Researcher: The target is the endoribonuclease YbeY from an Actinomycetota species, possibly one domain of it. Its sequence is: MIPDVFVANEQDEIRVDEEFWVELAKGVLESQGVSGAGELSVLFVDEAAIASLNERFMNKSGPTDVLSFPIDLDSTLGGRSPDSGGTGPAGGGPKKSDLPYLLGDVVICPKVAMVQCEEHLGDRGHDGSFDDEIALLLVHGILHLRGMDHEQDDEAEIMEAKEDEILSSIYRPLKERRQR
The starting binder, a 76-residue miniprotein and our first parent, is: GRYEVIRNVVEELYKTKELEKVLERLLKAKEPEQPVIFYLSKEDGDIYFVRVQRVGDYFVFKVIALGYIAVPIPPQ

The two are predicted to dock like this:
């Protein structure tokens, strides 16, 4: 079973081809051997929104280009009366096995990508375009989600090599087909 | 900590007519629907995105970056 990808565009400053990014994200997950009833969320948001997330969860000021949030399923189900005598997490509601396996969230700011994409012209086949930048950020964000459960999460050279492989084998063929 | 934030965000969302319309649609759908994203801006400048979907007898509210809460659907 191929994981489901949910893409939502929550900004209107920069045009985003949501269907293309769904297709890329699914291809990336498949190429990385992700299977089962998993779900990825990709959100395109404005600068104010990503800055809020960046400050609250990364302790950095200002907007950024991409954030990845792995899922933490410490769920709390509804309110409980203190008088019930209950202790610990409530056991009501759907069981974890009943929920799709949530891979996490990738949040991208298209405005930041648009401002910075020309800086990457010539880097490993990047053509300086907005689309090449979004593709890089999306692939980067997905790879971070997959590495966040692993203690070995920061070998940048290995990650860049994986990014380059995915962009070359998955993204660029999709990009060429769309142009036709 | 996190559940209080999640609960407060979801409670604020329940005050909106937009959520009411989405929940009604999710109740009536014969087929699984795509999740719906809500944007909520607090007075302190904090911005939240809440993904809402139906899973069986529950509405699941996923607050991006924080976690989720599942709200039972009343018997119809």
């Amino acid at each position: 079973m191929i994981p489901d990808v949910f893409v939502a565009n929550e900004q209107d400053e920069i045009r985003v081809d949501e269907e293309f990014w769904v297709e890329l994200a699914k291809g990336v997950l498949e190429s990385q051997g992700v299977s089962g009833a998993g779900e990825l969320s990709v959100l395109f948001v404005d600068e104010a929104a990503i800055a809020s997330l960046n400050e609250r969860f990364m302790n950095k000021s200002g907007p950024t280009d991409v954030l990845s949030f792995p899922i933490d399923l410490d769920s709390t189900l509804g309110g409980r009366s203190p008088d019930s005598g209950g202790t610990g997490p409530a056991g009501g509601g759907p069981k974890k096995s009943d929920l799709p396996y949530l891979l996490g969230d990738v949040v991208i700011c298209p405005k930041v990508a648009m401002v910075q994409c020309e800086e990457h012209l010539g880097d490993r086949g990047h053509d300086g375009s907005f689309d090449d930048e979004i593709a890089l950020l999306l692939v980067h964000g997905i790879l971070h989600l997959r590495g966040m459960d692993h203690e070995q999460d920061d070998e940048a050279e290995i990650m860049e090599a994986k990014e380059d492989e995915i962009l070359s084998s998955i993204y660029r063929p999709l990009k060429e087909r769309r142009q036709r | 900590g996190r559940y209080e934030v999640i609960r407060n965000v979801v409670e604020e969302l329940y005050k909106t007519k937009e959520l009411e319309k989405v929940l009604e649609r999710l109740l009536k759908a014969k087929e699984p629907e795509q999740p719906v994203i809500f944007y909520l801006s607090k007075e302190d400048g904090d911005i939240y995105f809440v993904r809402v979907q139906r899973v069986g007898d529950y509405f699941v509210f996923k607050v991006i970056a924080l976690g989720y809460i599942a709200v039972p659907i009343p018997p119809q």

Modeller: The structures here are computed, and so is every effect on binding we discuss; none of it has been measured.

Researcher: The first step pairs two substitutions, Y3E in helix 1 and A65F in a loop. What happens?

Modeller: Predicted affinity falls, so the parent stays. Tyr3 has no steady contact with the target, and Glu3 only grazes target Arg80. Ala65 sits against target Phe57 and Phe69; Phe65 reaches further, to Leu53, Leu67, Asp105 and Val107 as well. Meanwhile binder Ile47 loses its backbone hydrogen bond to target Ser52. Perhaps the bulkier ring disturbs its surroundings, but the pair can't be separated.

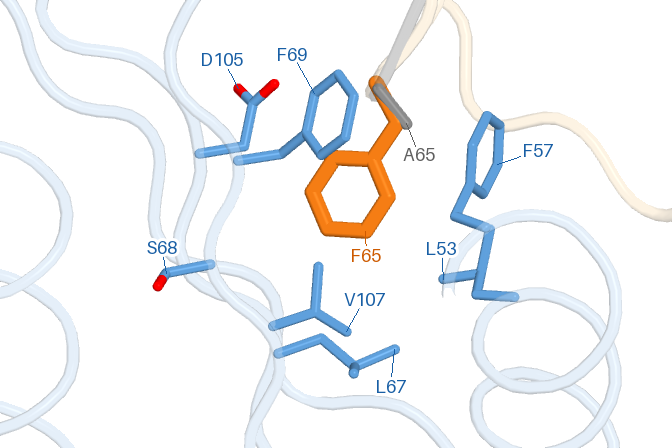
Close-up of A65F, with the old side chain gray, the new one orange and target residues including Phe57, Phe69 and Asp105 blue. Only one of the repeated predictions is pictured each time, with dashes for its possible hydrogen bonds; some don't hold up in repeat predictions, and the text doesn't count them.

Researcher: Next is R2S, also in helix 1. Does the parent need that arginine?

Modeller: Apparently not much: predicted affinity is about unchanged, and the parent is kept. Arg2 forms a salt bridge with target Asp72, while Ser2, short and uncharged, touches nothing steadily. The likely reading is that this salt bridge contributes little.

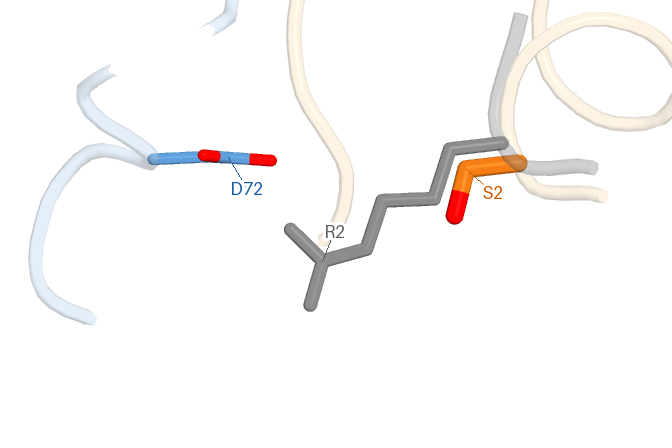
Close-up of R2S beside target Asp72.

Researcher: Now F49M, on strand 2. Can a flexible greasy side chain stand in for the aromatic one?

Modeller: It is expected to hurt, and the parent remains. Phe49 nestles among target Glu10, Leu43, Val45 and Ala49. With Met49 the model no longer places the binder confidently, so there are no new contacts to trust. Methionine is greasy too, which suggests that the ring itself matters here.

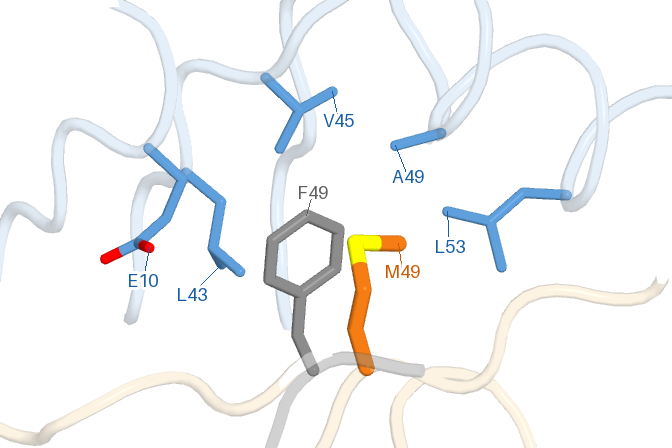
Close-up of F49M, with target Glu10, Leu43, Val45 and Ala49 among the residues drawn.

Researcher: The following step joins Y3N in helix 1 to Y68R on strand 4. How does the pair do?

Modeller: Predicted affinity rises sharply, and this double variant becomes the parent. Asn3 makes only a loose contact with target Thr76. Tyr68 packs against target Leu73 and Leu99; Arg68 lies along Leu77, Leu99 and Leu102, and its side chain hydrogen-bonds to the backbone of Pro100. Arginine's long, polar-tipped side chain may suit this mixed surface, though the two changes were made together and the gain belongs to the pair.

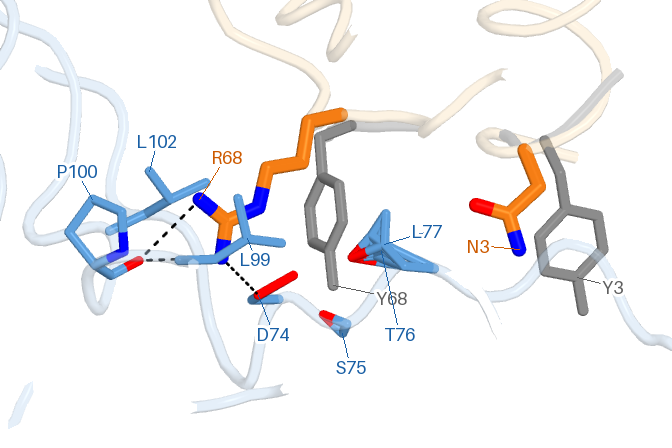
Close-up of Y68R and Y3N, with target Thr76, Leu77, Leu99, Pro100 and Leu102 among the residues drawn.

Researcher: What about I64R, in the loop before strand 4? Target Asp105 is close by.

Modeller: Even so, predicted affinity drops steeply, and the parent stands. Ile64 packs on target Leu43 and Asp105. Arg64 leaves the model without a reliable pose. A charged side chain is probably a poor replacement for a greasy one against Leu43, whatever attraction Asp105 might offer.

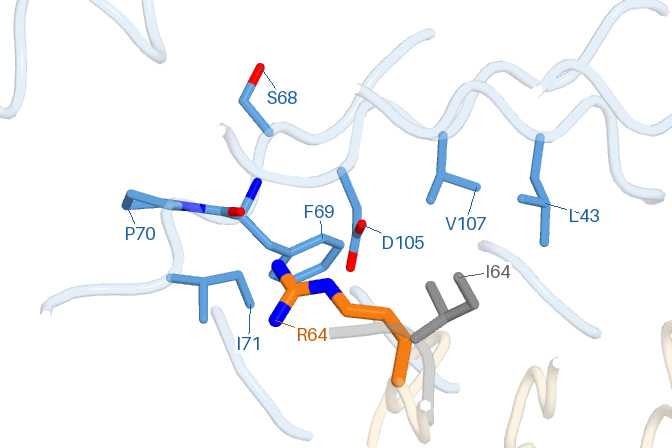
Close-up of I64R laid onto the earlier design's pose, with target Leu43, Phe69 and Asp105 among the residues drawn.

Researcher: R68K keeps the positive charge on strand 4. Is charge enough?

Modeller: No, the substitution is expected to reduce affinity greatly, and the parent keeps Arg68. That arginine packs on target Leu77, Leu99 and Leu102 and hydrogen-bonds to the backbone of Pro100. Lys68 makes only light contact with Ser75, Thr76 and Leu77. Since the charge is the same, arginine's larger, flatter end group is the likely difference.

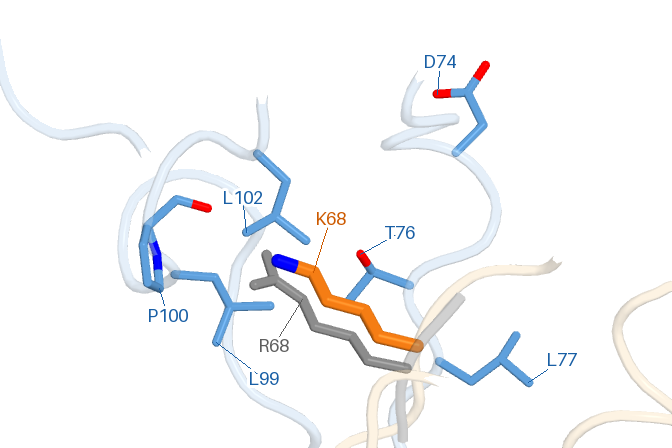
Close-up of R68K, with target Leu77, Leu99, Pro100 and Leu102 among the residues drawn.

Researcher: P72F puts a large ring near the end of strand 4. Does it find a partner?

Modeller: It does, yet predicted affinity falls and the parent holds. Pro72 has no steady target contact, whereas Phe72 packs on target Pro89. Binder Glu11 and Tyr14 also gain contact with target Pro82. Binder Val55 loses target Asp98, but the contacts as a whole don't explain the decline.

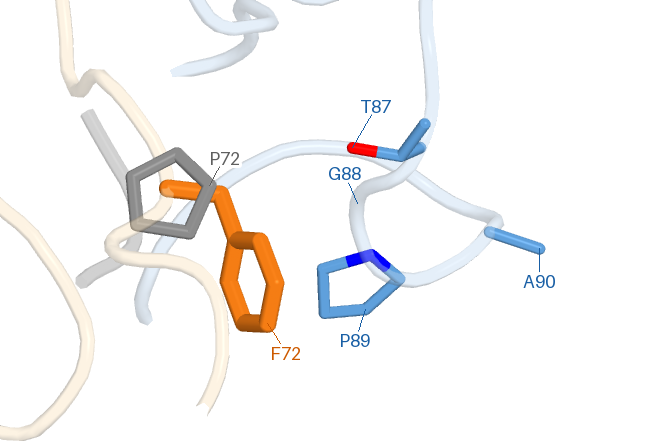
Close-up of P72F, with target Thr87, Gly88, Pro89 and Ala90 drawn.

Researcher: I47T, on strand 2, swaps a greasy side chain for a smaller, more polar one. What does that do?

Modeller: It is expected to hurt, so Ile47 stays in the parent. Ile47 packs on target Ala48, Ala49 and Ser52, while its backbone hydrogen-bonds to Ser52 and Arg56. Thr47 merely brushes Ser52, and those hydrogen bonds are gone from the model. Threonine probably offers too little greasy surface for the two alanines.

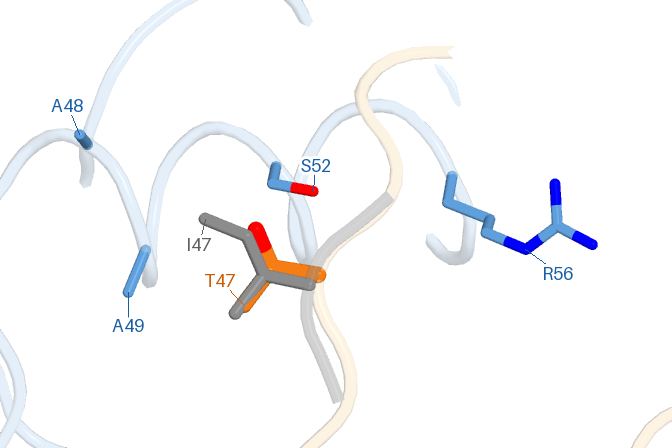
Close-up of I47T, with target Ala48, Ala49, Ser52 and Arg56 drawn.

Researcher: Then Y58F on strand 3 together with R68W on strand 4?

Modeller: Predicted affinity falls heavily, and the parent is unchanged. Phe58 still packs on target Gly93 and Pro94, but lacks the hydroxyl with which Tyr58 hydrogen-bonds to Gly93's backbone. Trp68 gives up arginine's contacts around Leu99 and Pro100 and packs on target Pro82 instead. The whole binder shifts, so the damage can't be divided between the two.

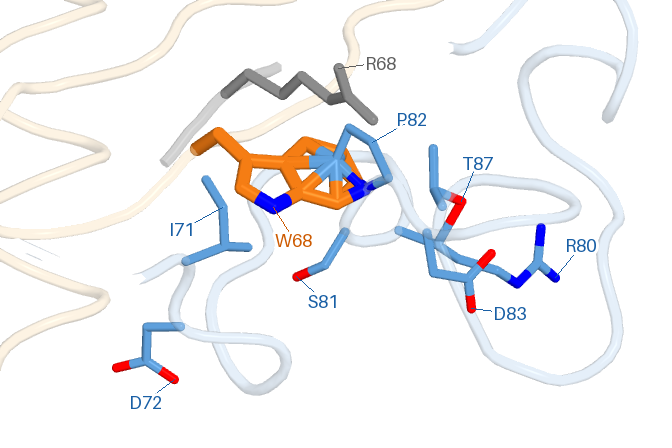
Close-up of R68W, with target Arg80, Ser81 and Pro82 among the residues drawn.

Researcher: Four conservative substitutions come next: I37L and L40I on strand 1, with D46E and R51K on strand 2. What is their combined effect?

Modeller: Together they are expected to help, and the quadruple variant becomes the parent. Leu37 keeps Ile37's contacts with target Glu10 and Leu43 and adds Phe6. Residue 40 touches nothing steadily in either form. Glu46 still packs on target Arg56 but loses Asp46's salt bridge to it. Lys51 retains the contact with Phe6, the salt bridge with Glu39 and the hydrogen bond to Ser41. No single change can be given the credit.

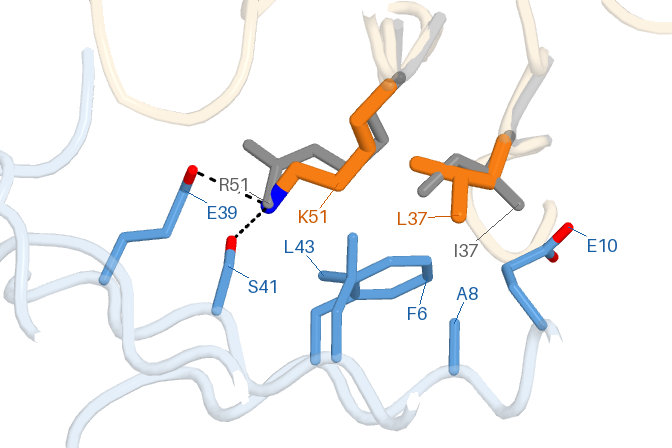
Close-up of R51K and I37L, with target Phe6, Glu10, Glu39, Ser41 and Leu43 among the residues drawn.

Researcher: A65G trims the loop residue to nothing but backbone. Is there any benefit?

Modeller: Predicted affinity falls instead, and Ala65 remains in the parent. Ala65 packs on target Phe57 and Phe69, and its backbone hydrogen-bonds to Asp105. Gly65 has only faint contact with that area. The missing methyl group probably costs greasy contact with the two rings.

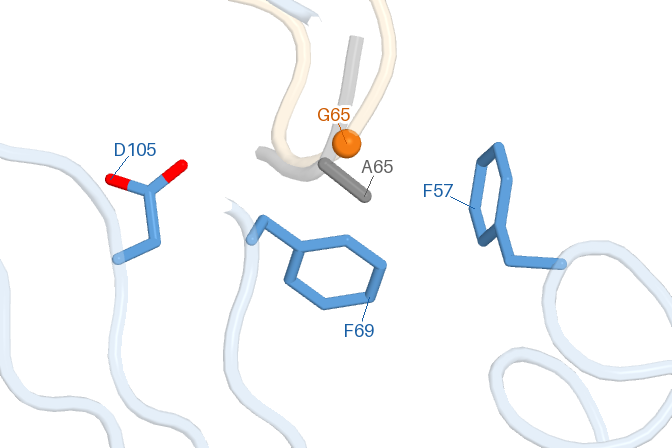
Close-up of A65G, with target Phe57, Phe69 and Asp105 drawn.

Researcher: Y39K changes a strand 1 residue that has no steady target contact. Does lysine find one?

Modeller: Yes, and the substitution is expected to enhance affinity, so it joins the parent. Lys39 forms a salt bridge with target Asp46. Opposite charges meeting where Tyr39 had no steady partner is the simplest explanation.

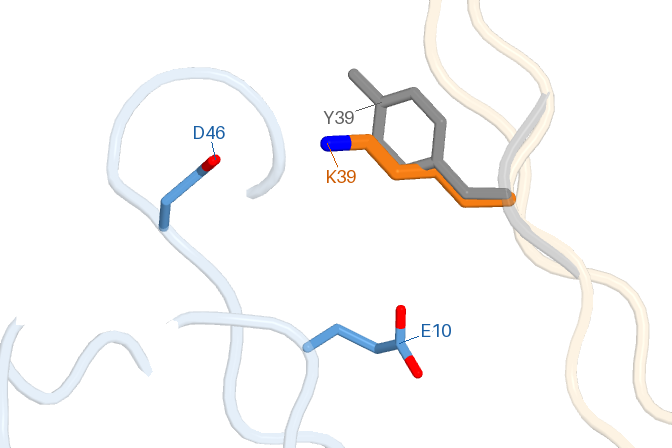
Close-up of Y39K, with target Glu10 and Asp46 drawn.

Researcher: What if K39A is combined with F49I on strand 2?

Modeller: Predicted affinity plunges, and the parent survives. Ala39 cannot form the salt bridge with target Asp46 and packs on Glu10 instead. Ile49 keeps only Ala49 of Phe49's four target contacts. The pose also moves, and binder Arg68 loses its hydrogen bond to Pro100's backbone. Both lost side chains may matter, but their shares are unknown.

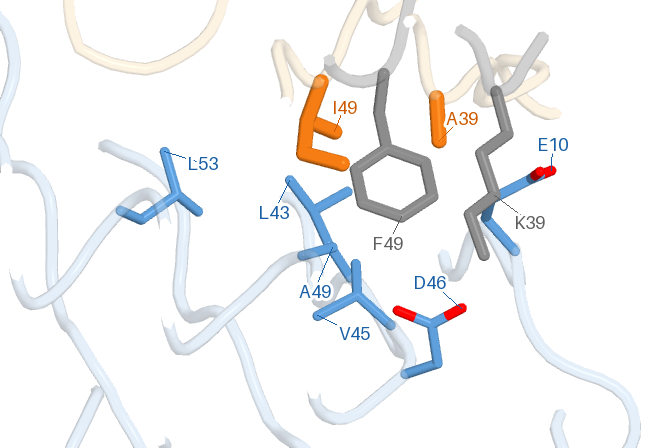
Close-up of F49I and K39A, with target Glu10, Leu43, Val45, Asp46 and Ala49 among the residues drawn.

Researcher: A broader step takes L37Y, V55L, I64R and I69Q together. Where does it land?

Modeller: Far below the parent in predicted affinity, so nothing is carried forward. In the parent, Leu37 packs on target Phe6, Ala8, Glu10 and Leu43; Val55 on Leu99; Ile64 on Leu43 and Asp105; and Ile69 on Leu77 and Gly79. The variant has no dependable pose. I64R also fared very badly alone in the earlier parent, so it may account for much of this, but the other three remain unjudged.

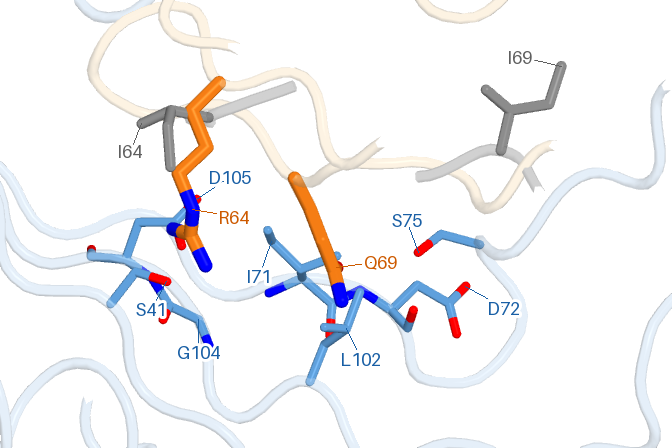
Close-up of I64R and I69Q laid onto the earlier design's pose, with target Ser41, Ile71, Asp72 and Asp105 among the residues drawn.

Researcher: And I64Q with A65F, neighbours in the loop?

Modeller: That pair is expected to hurt badly; the parent stays. Gln64 still packs on target Leu43 but no longer on Asp105. Phe65 gains Leu53 and Val107 and keeps the backbone hydrogen bond to Asp105. Elsewhere, Ile47's backbone loses Ser52 and Lys51 loses its hydrogen bond to Ser41. A polar residue at 64 and a bulky one at 65 may both be unwelcome, though this step can't separate them.

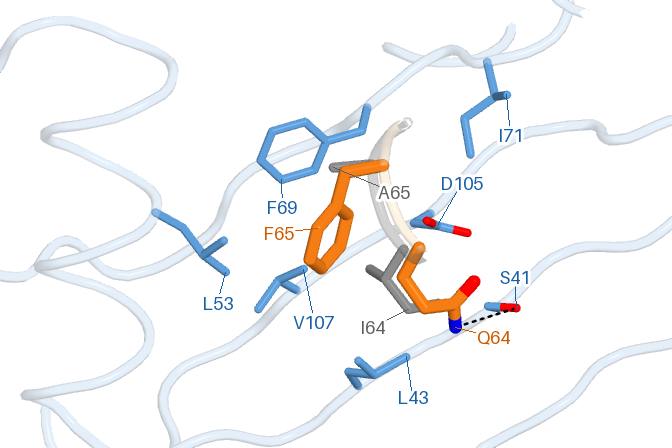
Close-up of A65F and I64Q, with target Leu43, Leu53, Phe69, Asp105 and Val107 among the residues drawn.

Researcher: Finally for these strands, F49L with A70V?

Modeller: Predicted affinity falls, and the parent is retained. Leu49 has only weak contact with target Leu43, Val45 and Leu53. Val70 keeps its backbone pairing with Leu77 and Gly79 and its packing on Pro94, and adds Leu99. Losing the ring at 49 is the likelier cause, but the two changes are not tested apart.

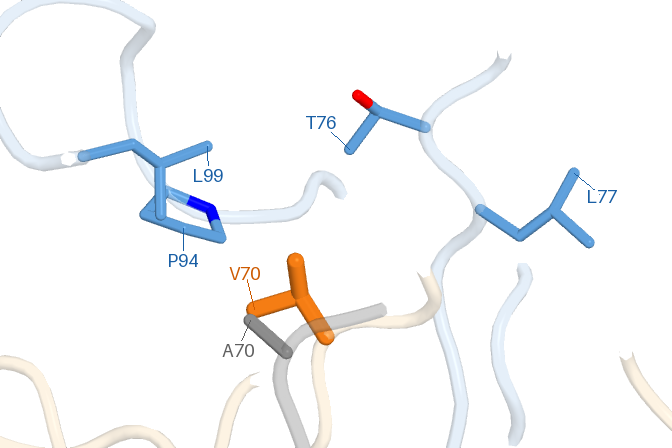
Close-up of A70V, with target Thr76, Leu77, Pro94 and Leu99 drawn.

Researcher: Which design leads overall?

Modeller: The parent that gained Y39K. Its predicted affinity is far above the starting design's, and its modelled interface is confident. Its sequence is: GRNEVIRNVVEELYKTKELEKVLERLLKAKEPEQPVLFKISKEDGEIYFVKVQRVGDYFVFKVIALGRIAVPIPPQ

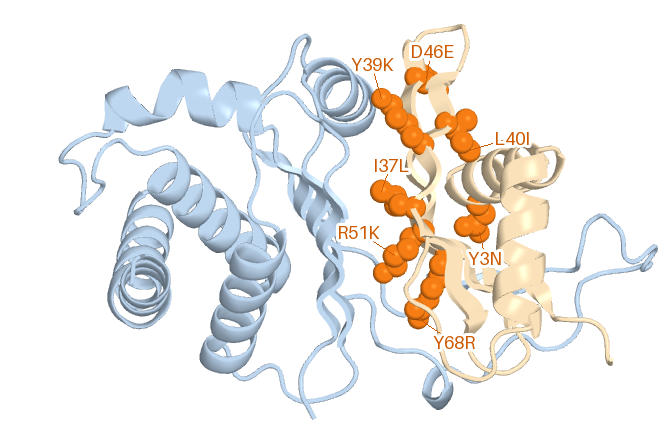
The whole final complex, with the target pale blue, the binder pale orange and the side chains that differ from the start shown as orange spheres.

Researcher: What does this target want from a binder?

Modeller: The predictions favor a greasy core with well-placed polar contacts around it. At 49, keep phenylalanine against target Leu43, Val45 and Ala49: methionine does worse alone, and isoleucine and leucine do worse in company. Isoleucine suits 47, beside Ala48 and Ala49, and 64, beside Leu43; avoid charge at 64. Position 65 favors alanine: glycine is too small, and phenylalanine appears only in losing pairs.

At 68, arginine is favored near Leu99 and Pro100. Lysine is much worse by itself, so positive charge alone is not enough. At 39, lysine opposite target Asp46 beats tyrosine. Position 2 tolerates losing its charge, at least in the starting design, and proline at 72 is better left alone. The changes at 37, 40, 46 and 51 are supported only as a set. New contacts are no guarantee either: Phe72 gains one and still loses ground.